Interviewer: An exposed phenylalanine sits on a strand at the center of this site on uL18, a bacterial large ribosomal subunit protein. The binder is a 72-residue minibinder.

The target is: MAYKKRSNSSTAQRQLRHKRRRNSGTAERPRLTVFFSNKHVFAQVIDDLKGATLCACGTLSKDLKELAQGKAQSEAAAIVGKAIGERAKAAGVEKVYFDRSGYKYGKRLKALADAARKSGLDF

The starting binder is: NKRIFERWLKILKKAKTEDEVMQIAVKIMEFTSKSSKEHQRIFTKHMRKIGDDFKENKKVIKDLLKELIKNS

Predicted structure:
């Protein structure tokens, strides 16, 4: 916890920046959003207008559990990024809004985004 | 809507690993994605607080479920 000092302002600023983006995914350009925990990565592609998840996956998805087991966090993020990109393309999605969920730039987020782009998602 | 969130809250109280907590989070995500826009907003608001601490993550999911119950 030594790296967490007067964190209220930076945490609040991250939450404020994310709030300003709003949930704006549509069928034509759904929202690609991400969550990171200590051990797990999740992504989903959402049509916010309809309130529907078009595709989702993560390190706890049945088809990704074994592949992600024992991987470094950035490698697990890349695995999820590839999978969400492939599932989105199979669902007919080409363009997304990338919703970073208020996360700052980092290796996990970059690895996920790069892999999703390599799978054909435009953002 | 209310009954399934209450069931997940009971399961969450028994959860002893991050995997168990995050599995519940995935179920909530899938359910709220097909629910009202208000449920989607509540989900996103709380999930921004997920981080690297198991006890804090468990509390985040607990608070998420409590607010979903209140708005069901």

How do they meet?

Designer: That ring, target Phe42, lies against Met22 and Val26 of the binder's second helix. Binder Glu18 and Asp19 hydrogen-bond to the target's Ser37–His40 loop, and the third helix covers target Phe35. Every structure and outcome here is computed, and none is measured. Each design is compared with the best so far, the template.

Interviewer: What does K37P/Q40T do?

Designer: Predicted affinity rises, making this the template. Lys37 only grazes the target, whereas Pro37 rests against target Gly51, and Thr40 extends Gln40's contact from Gly51 to Ala52 and Thr53. Compact side chains may suit this turn.

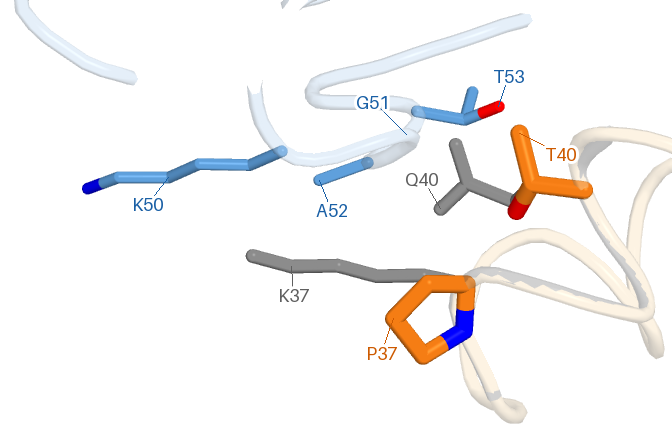
K37P/Q40T near target Lys50 to Thr53, with old side chains gray, new ones orange and target residues blue. In every panel, a dashed line is a polar contact in that particular model; the text goes by what most predictions agree on, which may be fewer bonds.

Interviewer: And E18M/D52S?

Designer: Computed binding drops sharply, leaving no reliable pose. Methionine cannot reproduce Glu18's hydrogen bonds to target Ser37 and the Asn38–Lys39 backbone. That seems likelier to matter than losing Asp52's faint contact, though the swaps come together.

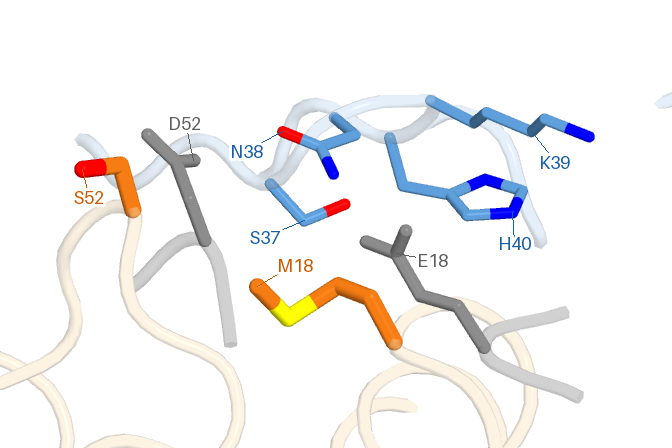
E18M/D52S beside target Ser37 to His40.

Interviewer: What about T40H/K49L?

Designer: It underperforms in silico. His40 adds target Ile46 to threonine's contacts and hydrogen-bonds to Thr53, while Leu49 loses lysine's slight touch. Elsewhere, binder Asp19 loses a salt bridge to target Lys39, which may offset the gains.

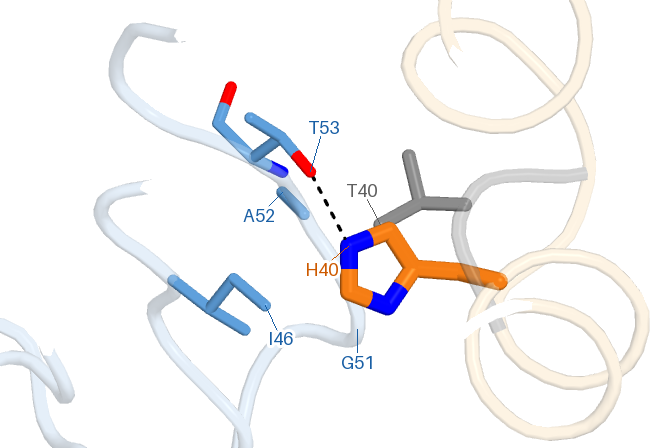
T40H with target Ile46, Gly51, Ala52 and Thr53.

Interviewer: How does S33A/R48S/I50V fare?

Designer: It is predicted to bind better and becomes the template. Ala33 still meets target Thr53, and Val50 still meets Ser37. Ser48 gives up arginine's hydrogen bonds to target His18 and Asn23, but also escapes the like charge of Arg31. No single swap can take the credit.

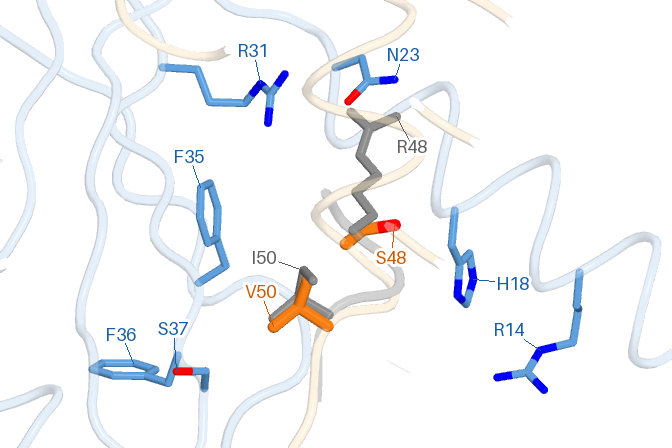
R48S/I50V near target Arg14, His18, Asn23, Arg31 and Ser37.

Interviewer: Then A33N/T40Q/M47V?

Designer: Predicted affinity falls steeply. Asn33 keeps target Thr53 and Val47 keeps Phe35, but Gln40 slips off Gly51, and binder Met29 loses target Phe42 and Cys57. The central nonpolar contact may be loosening.

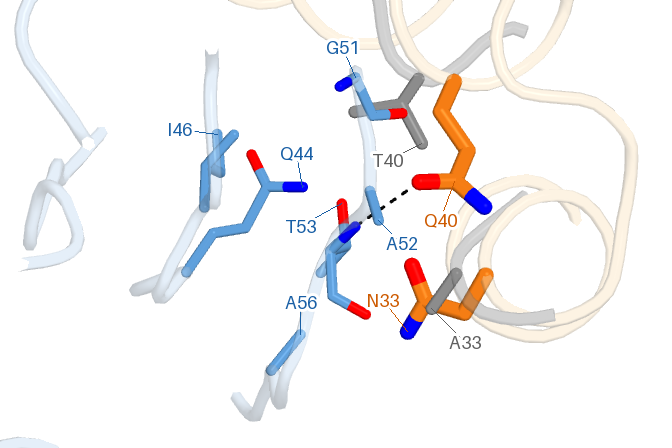
T40Q/A33N near target Gln44, Gly51, Thr53 and Ala56.

Interviewer: What happens with Q23L/S48R?

Designer: Computed binding goes up, and both swaps carry forward. Leu23 drops glutamine's hydrogen bond to target Lys65 but keeps a nonpolar partner in Leu60. Unlike serine, Arg48 reaches target Arg14, His18 and Asn23. Arginine's return suggests that removing it is not what drives the earlier gain.

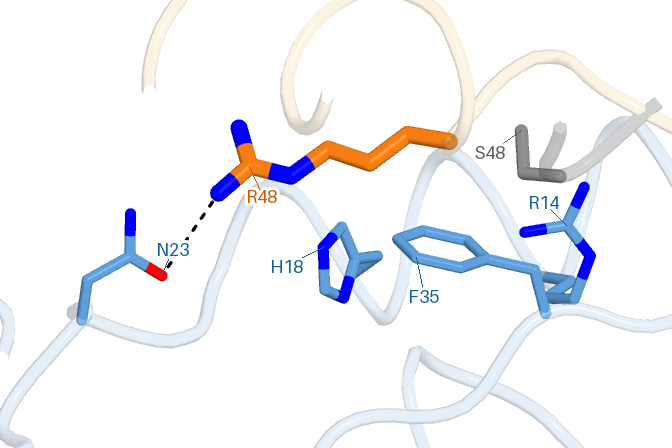
S48R with target Arg14, His18, Asn23 and Phe35.

Interviewer: And P37H/R48L/D53W?

Designer: This design is predicted to bind worse. His37 adds target Lys50 and Ala52 to proline's contact, and Trp53, like aspartate, finds no lasting partner. Leu48 reaches target Phe35 but cannot hydrogen-bond to His18 or Asn23, a possible cost.

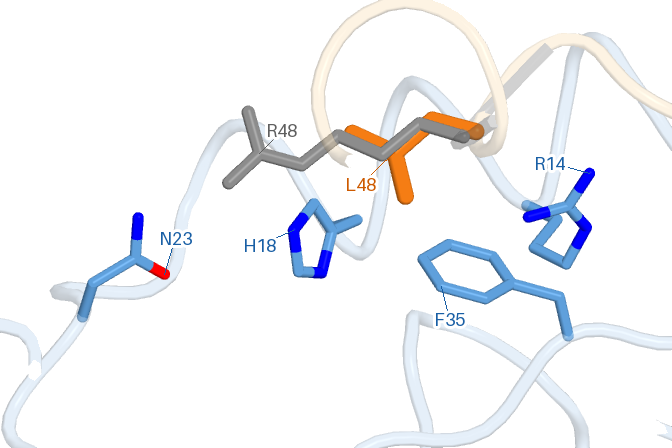
R48L with target Arg14, His18, Asn23 and Phe35.

Interviewer: What comes of D19G/P37K/R48A?

Designer: It underperforms badly in silico, with no dependable placement. Glycine removes the carboxylate that engages target Lys39 and His40, alanine removes Arg48's hydrogen-bonding group, and lysine replaces the proline against target Gly51. Any of these could contribute.

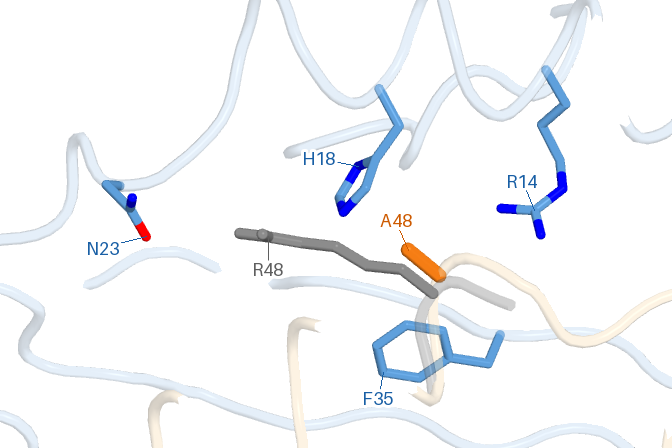
R48A near target Arg14, His18, Asn23 and Phe35.

Interviewer: How about E18R/A33W/M47T?

Designer: Computed binding goes far down, and the binder docks differently. Of Glu18's network, Arg18 retains only a hydrogen bond to target Asn38. Trp33 spreads from target Thr53 to Ala56, while Thr47 abandons Phe35 and Phe42, perhaps being too short and polar for those rings.

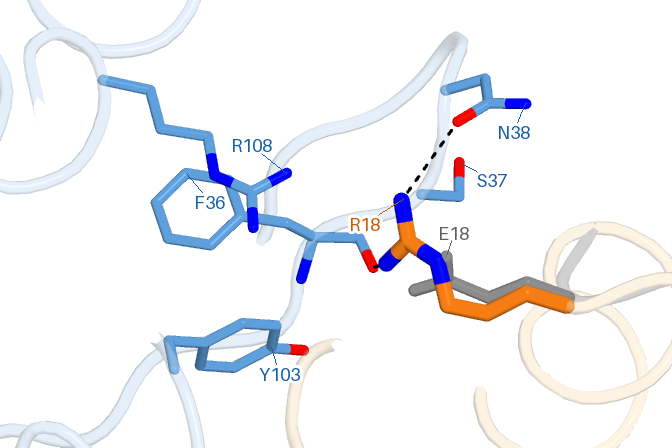
E18R near target Ser37, Asn38, Tyr103 and Arg108, with the old binder laid onto the new pose.

Interviewer: And E18S/D19F/F43W?

Designer: Predicted affinity plunges, and the pose becomes uncertain. Both acids facing the target's Ser37–His40 loop disappear, plausibly the main loss. Tryptophan also adds bulk where binder Phe43 meets target Gln44.

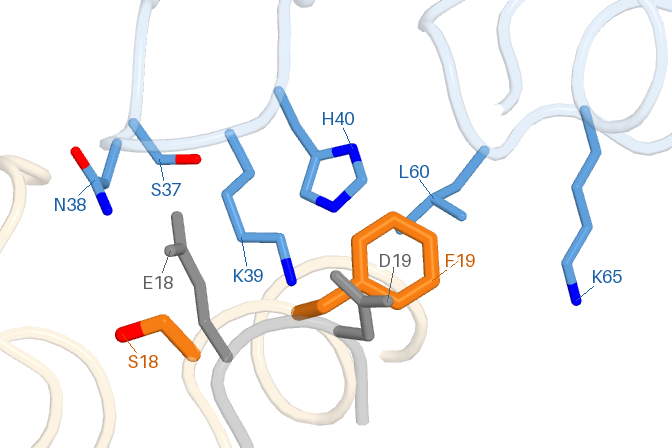
E18S/D19F near target Ser37 to His40, with the variant laid onto the template's pose.

Interviewer: What does D19E/T44N/K49N do?

Designer: Computed binding holds about level, so the template stays. The pose shifts: Glu19 trades the salt bridge for a hydrogen bond to target Lys39's backbone, and Asn44 preserves threonine's bond to target Gln44. Position 49 remains marginal. Binder Glu18 loses loop bonds, but Met22 gains target Phe35, Phe36 and Val41, possibly compensating.

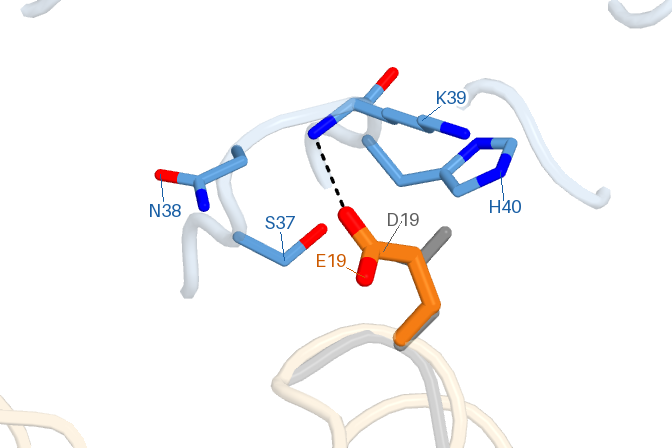
D19E beside target Ser37 to His40, with the old binder laid onto the new pose.

Interviewer: And T40A/R48H?

Designer: Predicted affinity is essentially unchanged. Ala40 loses the hydrogen bond to target Thr53, and His48 exchanges arginine's polar contacts for target Phe35. Neither set of bonds appears indispensable.

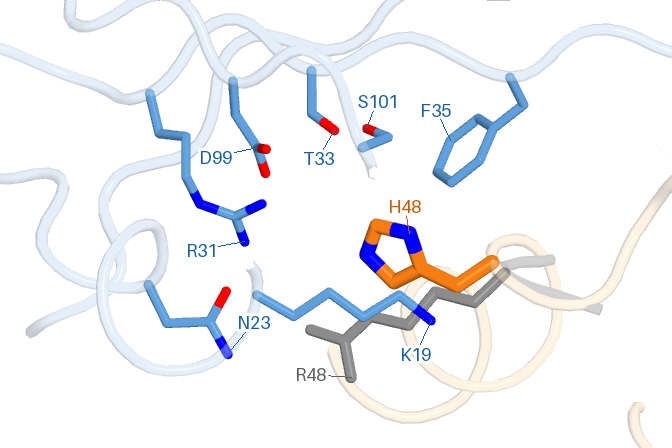
R48H near target Asn23, Arg31, Phe35 and Asp99.

Interviewer: What about E18R/M29E?

Designer: It is predicted to bind much worse, with no trustworthy pose. Arg18 reverses the charge at the target loop. Glu29 puts an acid where methionine lies across target Phe42, Gln44, Ala56 and Cys57, and burying a charge on that largely nonpolar patch is probably costly.

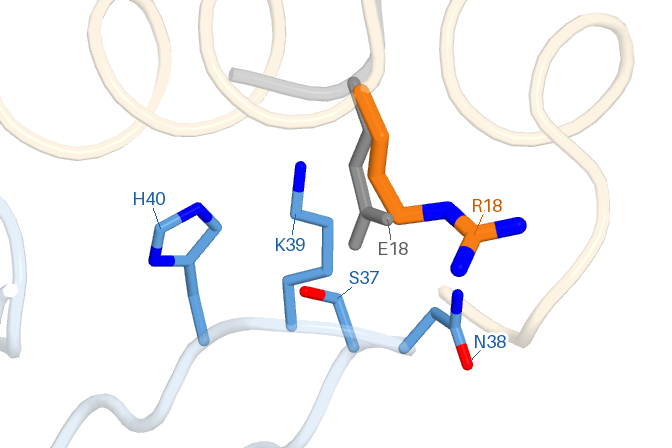
E18R near target Ser37 to His40, with the variant laid onto the template's pose.

Interviewer: And L23E alone?

Designer: Computed binding hardly moves, and leucine stays. Contact with target Leu60 gives way to a salt bridge with Lys65, so either chemistry seems to find a partner here.

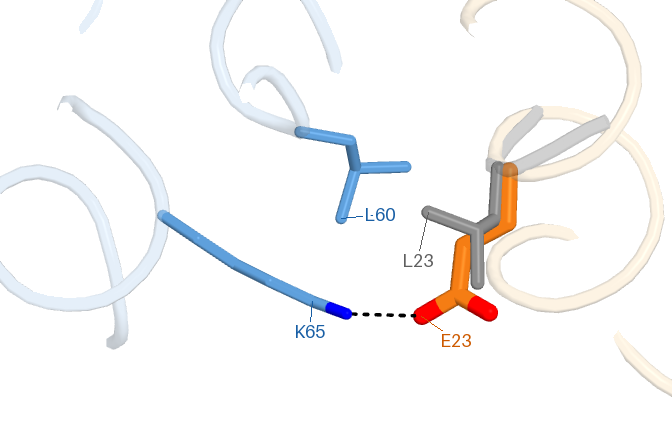
L23E with target Leu60 and Lys65.

Interviewer: How does P37N/G51N fare?

Designer: Predicted affinity falls a long way. Asn37 trades proline's contact with target Gly51 for a bond to the Lys50 backbone, and binder Asn51 meets target Thr11. Meanwhile the second helix loses contacts with target Phe42, Gln44 and Leu60. Replacing proline and glycine may disturb the backbone geometry.

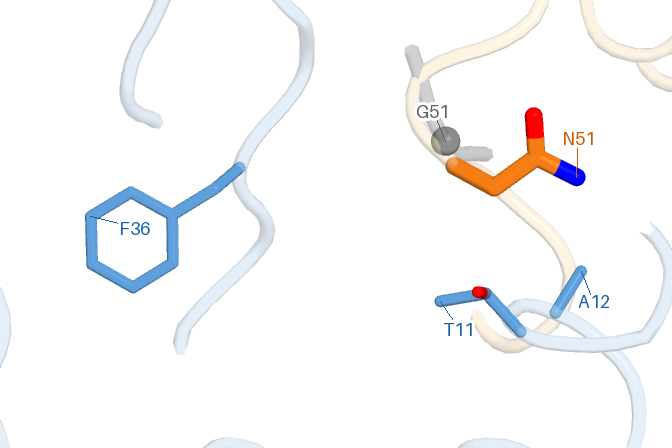
G51N near target Thr11, Ala12 and Phe36.

Interviewer: And E18R/M29V?

Designer: It performs about the same in silico. Arg18 touches the target loop without hydrogen bonds, and Val29 keeps only target Phe42. In a shifted pose, binder Asp19 takes over the bonds to target Ser37 and the Asn38–Lys39 backbone. Glu18 therefore seems replaceable when a neighboring acid fills its role.

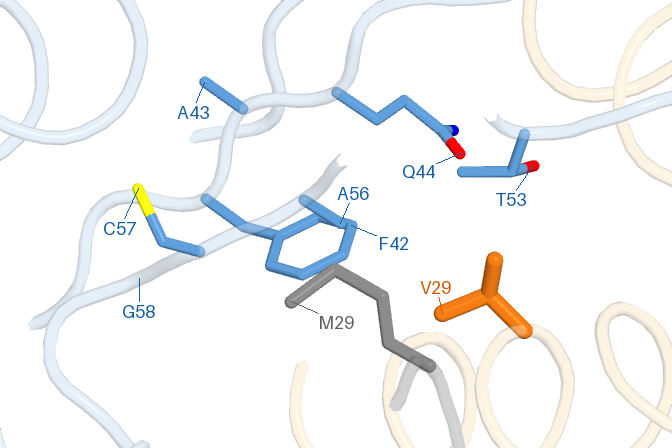
M29V near target Phe42, Gln44, Ala56 and Cys57.

Interviewer: What happens with G51S/D53Q?

Designer: Computed binding goes down heavily. Ser51, like glycine, only brushes the target, and position 53 stays unengaged, so direct contacts explain little. Binder Ala25 and Met47 lose target Phe42, and Asp19 loses its salt bridge, perhaps because the binder's loop needs glycine's flexibility.

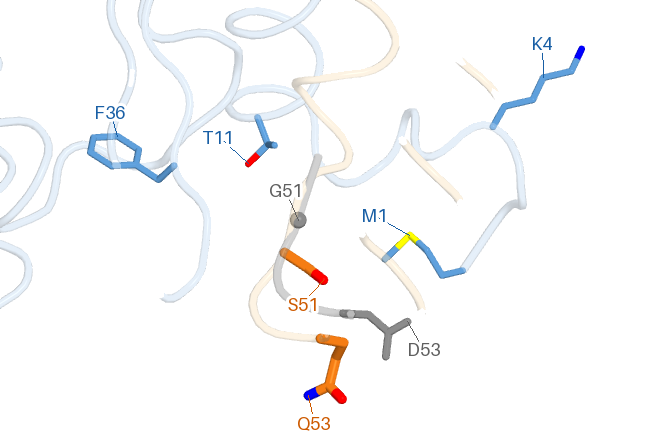
G51S/D53Q near target Met1, Lys4, Thr11 and Phe36.

Interviewer: And M22W/T44F?

Designer: It is predicted to bind far worse, and no credible pose emerges. Met22 fits among target Ser37, His40 and Phe42, where rigid tryptophan may lack room. Phenylalanine also cannot make Thr44's hydrogen bond to target Gln44.

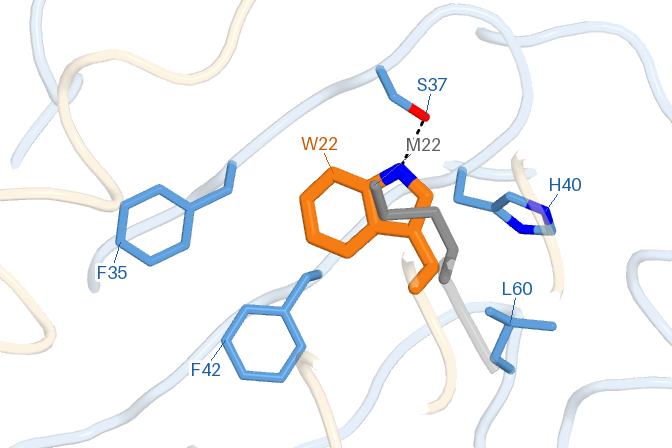
M22W near target Phe35, Ser37, His40, Phe42 and Leu60.

Interviewer: What about V26Q?

Designer: It outperforms the template in silico and replaces it. Gln26 keeps valine's contacts with target Phe42 and Leu60, while its amide hydrogen-bonds to Ser61. With only one swap, that added bond is the likely reason.

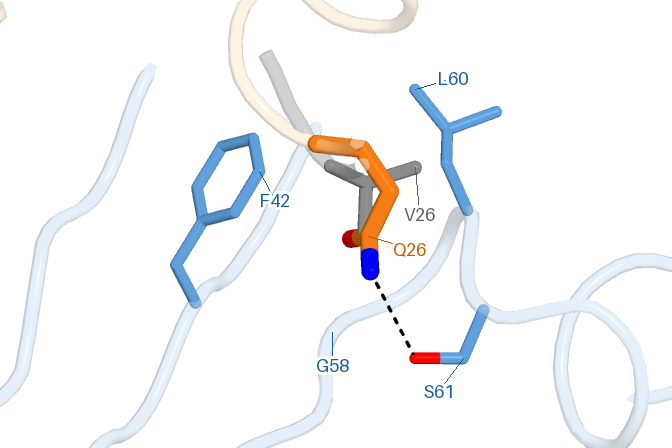
V26Q with target Phe42, Gly58, Leu60 and Ser61.

Interviewer: Which design is best overall?

Designer: That last one, carrying Q23L/V26Q/S33A/K37P/Q40T/I50V. It is predicted to bind far better than the start, with a confidently modelled interface.

Its sequence is: NKRIFERWLKILKKAKTEDEVMLIAQKIMEFTAKSSPEHTRIFTKHMRKVGDDFKENKKVIKDLLKELIKNS

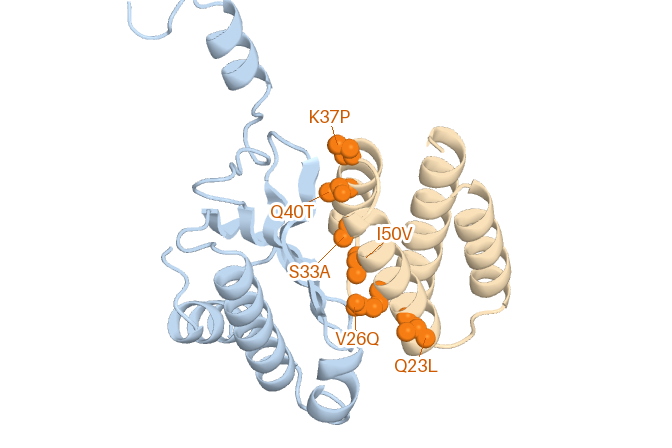
The final complex, with the target pale blue, the binder pale orange and side chains that differ from the start as orange spheres.

Interviewer: So what does this target want from a binder?

Designer: The predictions favor nonpolar cover for target Phe42 and Phe35, supplied by binder Met22, Ala25, Met29 and Met47. Beside that patch, Gln26 combines contact with a hydrogen bond to target Ser61. The target's Ser37–His40 loop favors acidic hydrogen-bond acceptors, best kept at both binder positions 18 and 19. Compact Ala33, Pro37 and Thr40 suit the target's Lys50–Thr53 stretch, and a small polar residue at binder position 44 suits target Gln44. Binder positions 23 and 48 accept varied chemistry.

The predictions argue against stripping both acids, putting a charge at binder position 29, crowding position 22, shortening Met47 or replacing binder Gly51. Each warning comes from combined swaps, so the blame remains an inference.